Substitutions in a minibinder against a nucleoside 2-deoxyribosyltransferase-like protein

The starting design was a 91-residue helical minibinder, modelled against a nucleoside 2-deoxyribosyltransferase-like protein from Candidatus Saccharimonadia, which it met mainly through its first two helices.

Target: MRVISPDNRGLHEILPSVDLFLAGGITNCPDWQAEALALLSNQDITVANPRRKRALAFQGKGATHQIEWEYEYLKRARVVLFWFPKESLCPIALFELGKELESGSRVVIGVHPEYSRRFDVITQVRCYDPEFPVYDKLADVVVAAQLALNY

Starting design: SRQREALQRLLRQLQAALALARQAERRAARGGSDGDAESSRFFSDAFKRIAYMLMRRLGFSEEEAKRRLPEDMSRDEMRELARELRARVEQ

Modelled complex:
Amino acid sequence: MRVISPDNRGLHEILPSVDLFLAGGITNCPDWQAEALALLSNQDITVANPRRKRALAFQGKGATHQIEWEYEYLKRARVVLFWFPKESLCPIALFELGKELESGSRVVIGVHPEYSRRFDVITQVRCYDPEFPVYDKLADVVVAAQLALNY
Amino acid sequence: SRQREALQRLLRQLQAALALARQAERRAARGGSDGDAESSRFFSDAFKRIAYMLMRRLGFSEEEAKRRLPEDMSRDEMRELARELRARVEQ
Repeated sequence: MRVISPDNRGLHEILPSVDLFLAGGITNCPDWQAEALALLSNQDITVANPRRKRALAFQGKGATHQIEWEYEYLKRARVVLFWFPKESLCPIALFELGKELESGSRVVIGVHPEYSRRFDVITQVRCYDPEFPVYDKLADVVVAAQLALNY
Repeated sequence: SRQREALQRLLRQLQAALALARQAERRAARGGSDGDAESSRFFSDAFKRIAYMLMRRLGFSEEEAKRRLPEDMSRDEMRELARELRARVEQ
């Protein structure tokens, strides 16, 4: 498994594609991306992980790089995994979910039962597809991603 | 129980396979590539394999399970089977 992140300030070449993008909570929430990566560790895949070791300011050159990095790799990912943790609103992830669903991207969606806007996410997803699964547990959404990666 | 947990895992995989097939079908309908039609067939086949395993664990005979999974199974038939199997798992 290869993991790429925006922490590489010398990144000079954008990969043409990646297998999985880990979209969702970063600020003020547990490192669920590390948990997801551990569950995927035996897979021969490239994963884009937008979580940095240190938080950035919400504007300026660092924030611009982060936003552009996420934009490019969401576009290049075969599968996008969304996780909405209970600890954070994740406003950018909400924006990205709406975009990825309408663009026809291959997505798998998880929402913690105590996520503050859970009803909004589930209801919007049902409008998209009444039977689209939304998983309660991170491990279950990772299994859905593994299935999605088989093609 | 361990058996109930195994049934729940298979049900979640079944639902994921159906959703992935539907996503690929939408892309194909929007003027997607041959890859989208192929992806839809791939995940439809995954749905059938998972449905077979789930039915066998629920006590369906091999013959009964195969009859429920015809080669030309429609998307609506897959949806109805998934709803039926969910109800049986959640009993």

Helix 1 ran from the target helix bearing V143 and A144, across target F132 and P133, to a polar region around target G104, Y128 and D129. Helix 2 covered the target's C-terminal Y151, and helix 4 reached target E131. All structures and binding effects here were computed, and experiments might show otherwise. Each round altered the best design so far, called the parent, and was compared with it.

Round 1 combined R30A and A46H. Binder R30 had hydrogen-bonded to the backbone of target E102, while A46 had no persistent contact. Predicted binding was greatly reduced. H46 reached target L147, but A30 lost touch with the target. Either the missing hydrogen bond or the bulkier histidine could have been responsible.

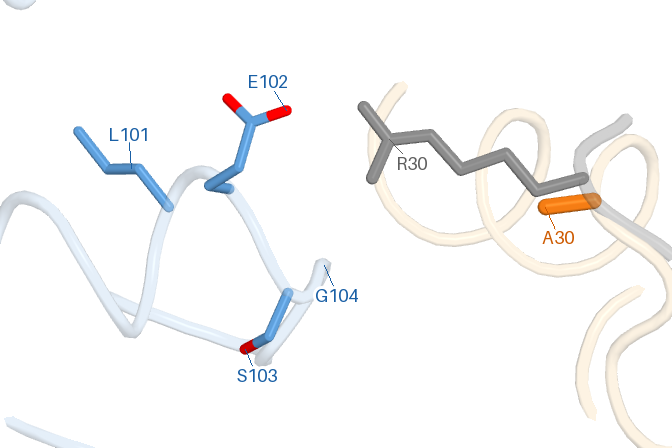
R30A near target L101, E102, S103 and G104, with the old side chain gray, the new one orange and target residues blue. Throughout, dashed lines are the polar contacts of just the one model drawn; the text goes by what most predictions agree on, which may be fewer bonds.

Round 2 paired R30F with F43R, replacing the arginine bonded to target E102 and a phenylalanine resting against target A148 and Y151. The substitutions were predicted to weaken binding sharply, and the binder could not be placed reliably. Phenylalanine cannot donate the arginine's hydrogen bond, and R43 would bring charge to a largely nonpolar patch, so both were plausible causes.

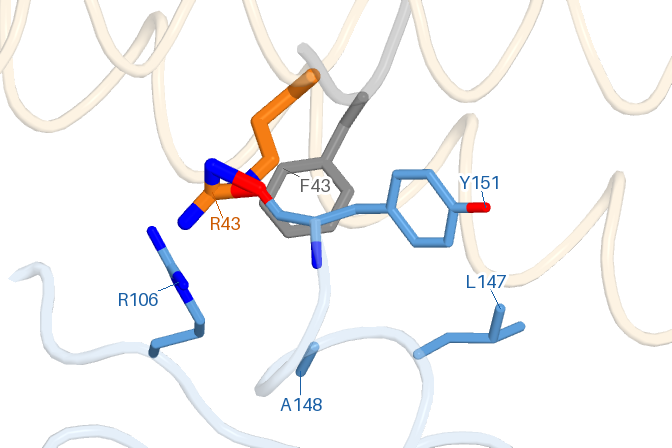
F43R with target R106, L147, A148 and Y151.

Round 3 introduced R22H and R27T. Binder R22 had formed a salt bridge with target D129, and R27 had hydrogen-bonded to the backbone of target G104, close to the positive target R106. The predicted effect was strongly negative. H22 hydrogen-bonded to D129 and touched target E131, but T27 made no lasting contact, and packing loosened elsewhere on helix 1. The shorter side chains probably lacked the reach to hold this region.

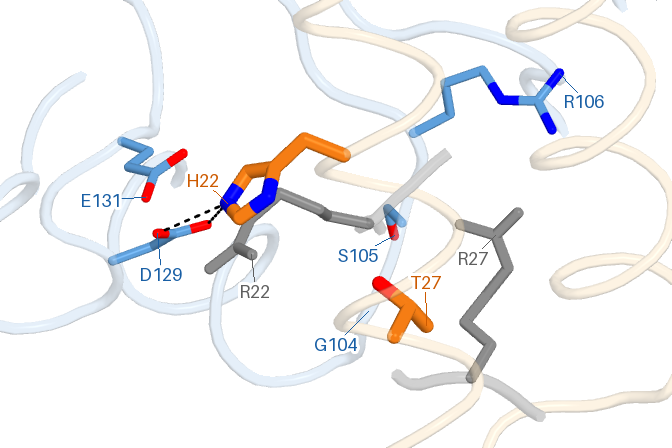
R22H and R27T with target G104, R106, D129 and E131.

Round 4 tested Q23R alone, at a glutamine that hydrogen-bonded to the backbone of target S105 and lay against target F132. It was predicted to destabilize the complex severely, and no dependable binding arrangement emerged. The site may have suited a neutral amide better than a longer, charged group.

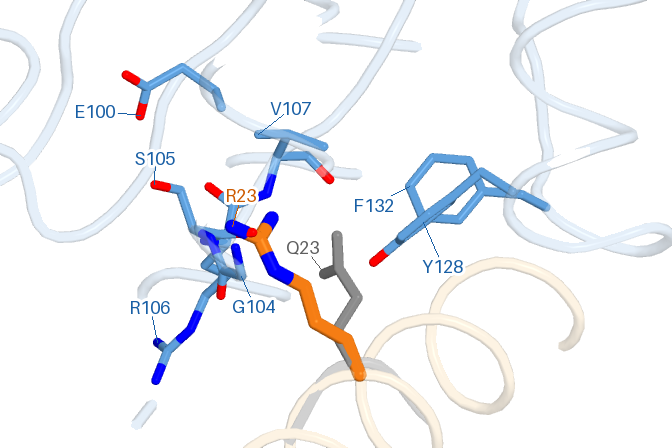
Q23R, laid onto the parent's pose, with target S105, R106, Y128 and F132.

Round 5 made L20K and F43M. Binder L20 had nestled against target R106, L147 and A148, and F43 against A148 and Y151. Predicted binding was much reduced, again with the binder's position uncertain. Lysine would put a positive charge beside R106 and methionine would remove an aromatic ring, either of which might have disrupted this patch.

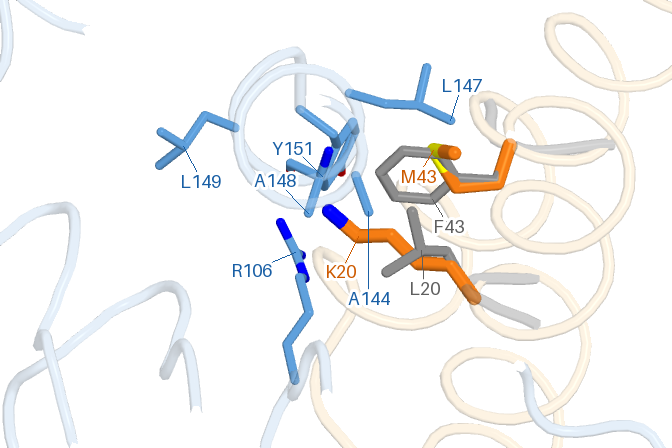
L20K and F43M, laid onto the parent's pose, with target R106, L147, A148 and Y151.

Round 6 changed the same leucine through L20A and added R79V, where the arginine had touched target E131. The pair was expected to hurt binding. The binder adopted a different pose, with A20 only grazing target V143 and V79 out of contact. Alanine may have been too small to fill the leucine's place, though its effect was not isolated.

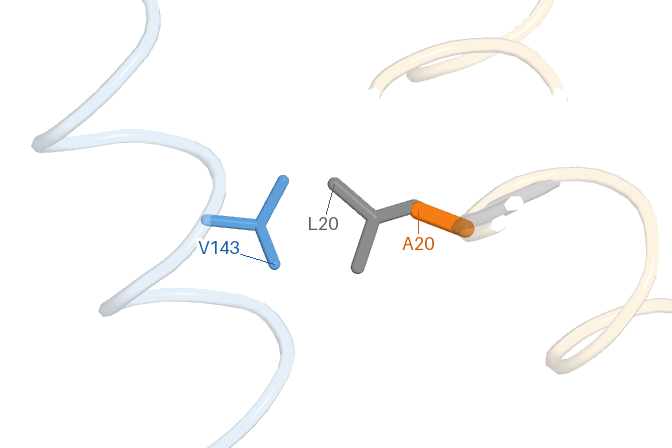
L20A near target V143, with the parent laid onto the new pose.

In round 7, R26I replaced an arginine that hydrogen-bonded to target Y128 and formed a salt bridge with target D129. It was predicted to weaken binding. I26 merely rested against D129, and binder R12 and A19 lost packing on target Y135 and F132. This polar site appeared to need a charged hydrogen-bond donor.

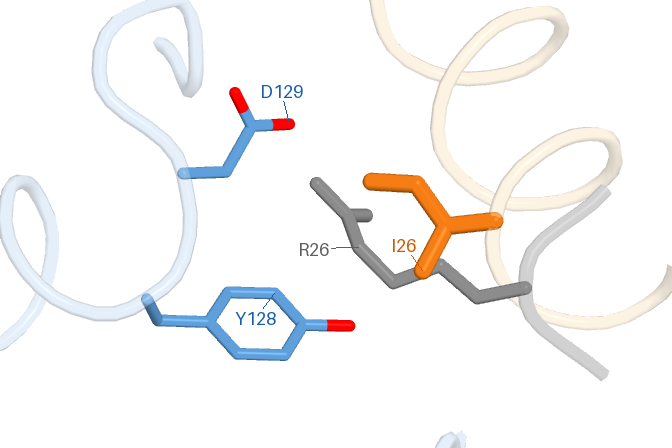
R26I with target Y128 and D129.

In round 8, S39E replaced a helix 2 serine that lay against target Y151. Predicted binding was greatly improved, and the variant became the parent. E39 kept the Y151 contact and added a salt bridge to target R106. Glutamate likely had the length and charge to engage an arginine that otherwise sat near the binder's own positive R27.

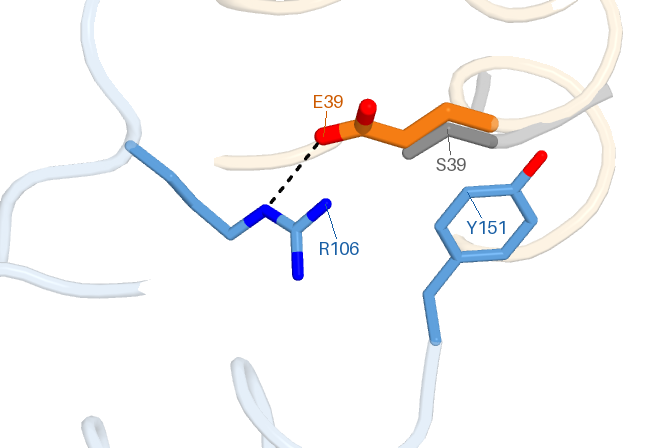
S39E with target R106 and Y151.

Round 9 combined I50V and R79A, shortening side chains that touched target L147 and E131, respectively. Predicted binding was essentially unchanged, and the parent was retained. V50 lost its contact, whereas A79 still met E131, now joined by binder L18. Neither original side chain seemed essential.

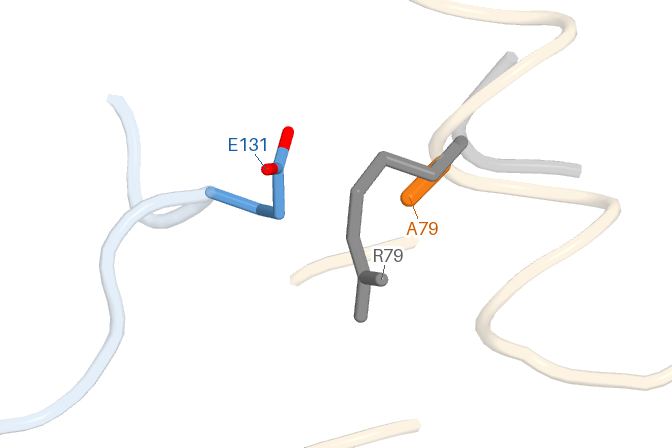
R79A with target E131.

Round 10 introduced A16K and E38K. Binder A16 had sat against target A144, while E38 in this parent only brushed target Y151. The pair was expected to hurt binding considerably. K16 hydrogen-bonded to the backbone of target V107 and pushed among target V108, P133, A144 and L147, while neighboring Q13 and Q15 lost their contacts. K38 stayed peripheral, so a long, charged residue crowding a nonpolar site was the likelier cause.

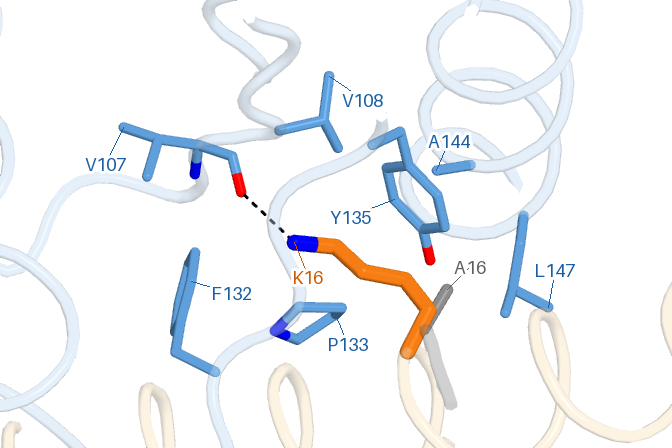
A16K with target V107, V108, P133, A144 and L147.

Round 11 paired Q23L with R79E, at the glutamine bonded to target S105 and the arginine touching target E131. The predicted effect was negative. L23 packed against target D129 and F132 without the hydrogen bond, and E79 made no stable contact. Binder R22 and R26 gained salt bridges, but R12 lost its hold on target Y135. The missing amide, or repulsion between E79 and E131, may have shifted the binder.

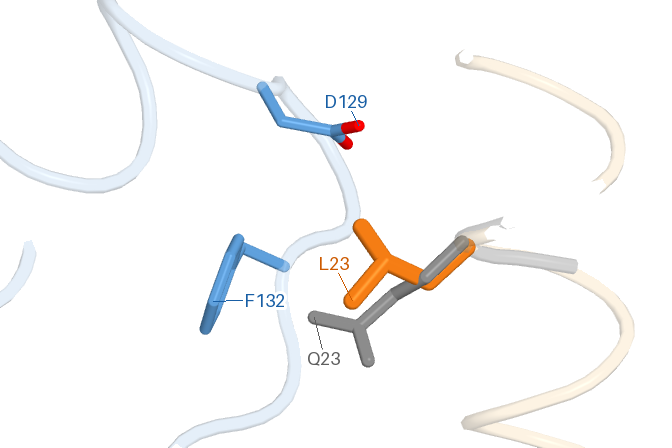
Q23L with target D129 and F132, with the parent laid onto the new pose.

Round 12 made Q13M and R83Y. Binder Q13 had touched target V143, and R83 had formed a salt bridge with target E131. Predicted binding stayed about level, and neither substitution was kept. M13 still met V143, and Y83 hydrogen-bonded to and packed against E131, so each apparently offered a comparable interaction.

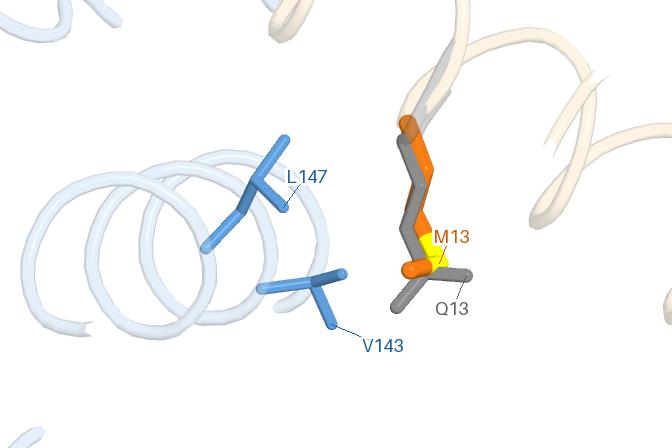
Q13M with target V143 and L147.

Round 13 combined R12V and E38R. Binder R12 had packed against target Y135 and D140, with a backbone hydrogen bond to the former and a salt bridge to the latter; E38 had skimmed target Y151. The pair was predicted to stabilize the complex, and both were carried forward. V12 gave up the salt bridge, kept the other contacts and added target V143. Binder R9 also reached V143, and A16 and Q23 gained hydrogen bonds to target Y135 and Y128, although L20 lost target L147. R38 remained marginal. Valine may have let helix 1 seat more snugly, but neither substitution was tested alone.

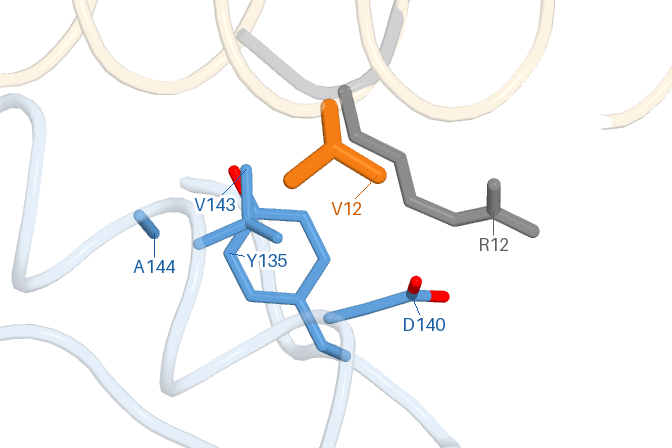
R12V with target Y135, D140, V143 and A144.

Round 14 introduced R9E and Q23Y. Binder R9 had touched target V143, and Q23 had hydrogen-bonded to target S105 and Y128. Predicted binding was reduced. E9 kept its contact, while Y23 bonded to the backbone of target L101 and packed against target G104 and F132. Binder R26 lost Y128, suggesting that the ring disturbed the polar network, though E9 may have contributed.

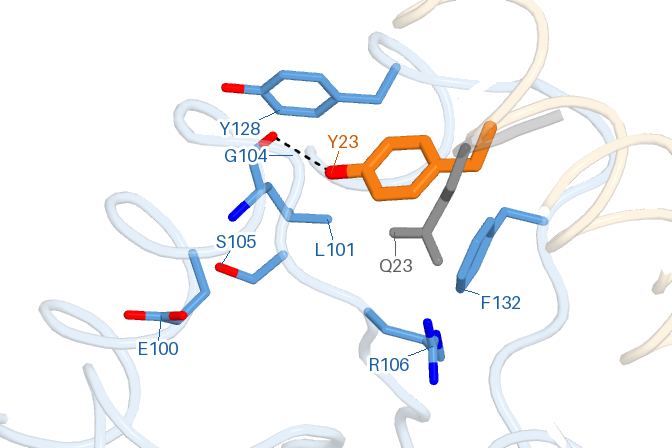
Q23Y with target L101, G104, S105, Y128 and F132.

In round 15, A19Q replaced an alanine lying against target F132 and P133. The predicted effect was neutral, and the parent stood. Q19 kept that packing and hydrogen-bonded to the backbone of target V107, but binder Q23 lost its bond to target Y128, which may have offset the gain.

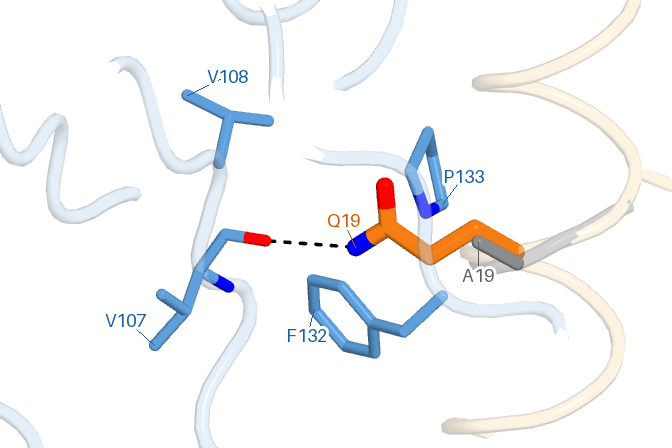
A19Q with target V107, F132 and P133.

The best design overall came from round 13 and carried R12V, E38R and S39E. Its interface was modelled with confidence, and its predicted binding was greatly improved over the start.

Final design: SRQREALQRLLVQLQAALALARQAERRAARGGSDGDARESRFFSDAFKRIAYMLMRRLGFSEEEAKRRLPEDMSRDEMRELARELRARVEQ

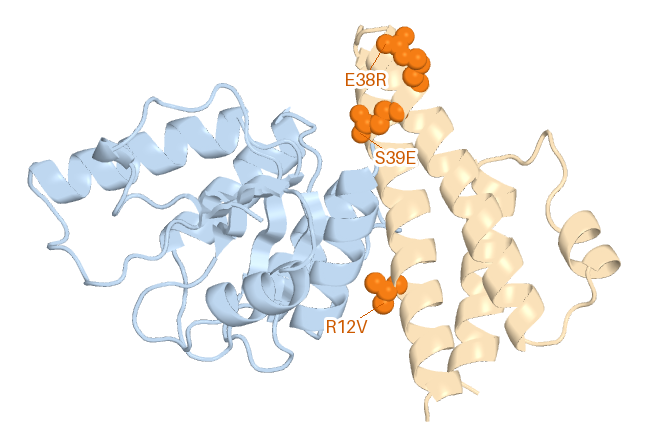
The whole final complex, with the target pale blue, the binder pale orange and side chains that differ from the start as orange spheres.

For this target, the predictions favored glutamate at binder position 39 to pair with target R106, arginine at 26 for target Y128 and D129, and glutamine at 23 for the target S105 backbone. These had the clearest support, from single substitutions. Paired substitutions suggested keeping arginines at binder 22, 27 and 30 for target D129 and the backbone around E102 and G104, leucine at 20 and phenylalanine at 43 over target A148, and a small residue at 16 against target A144. Valine at 12, beside target Y135 and V143, was favored in combination with R38. Binder positions 13, 19, 50, 79 and 83 tolerated some change without predicted gain. The predictions argued against positive charge at 16, 20, 23 or 43, against shortening the helix 1 arginines from 22 to 30, and against leucine or tyrosine in place of Q23.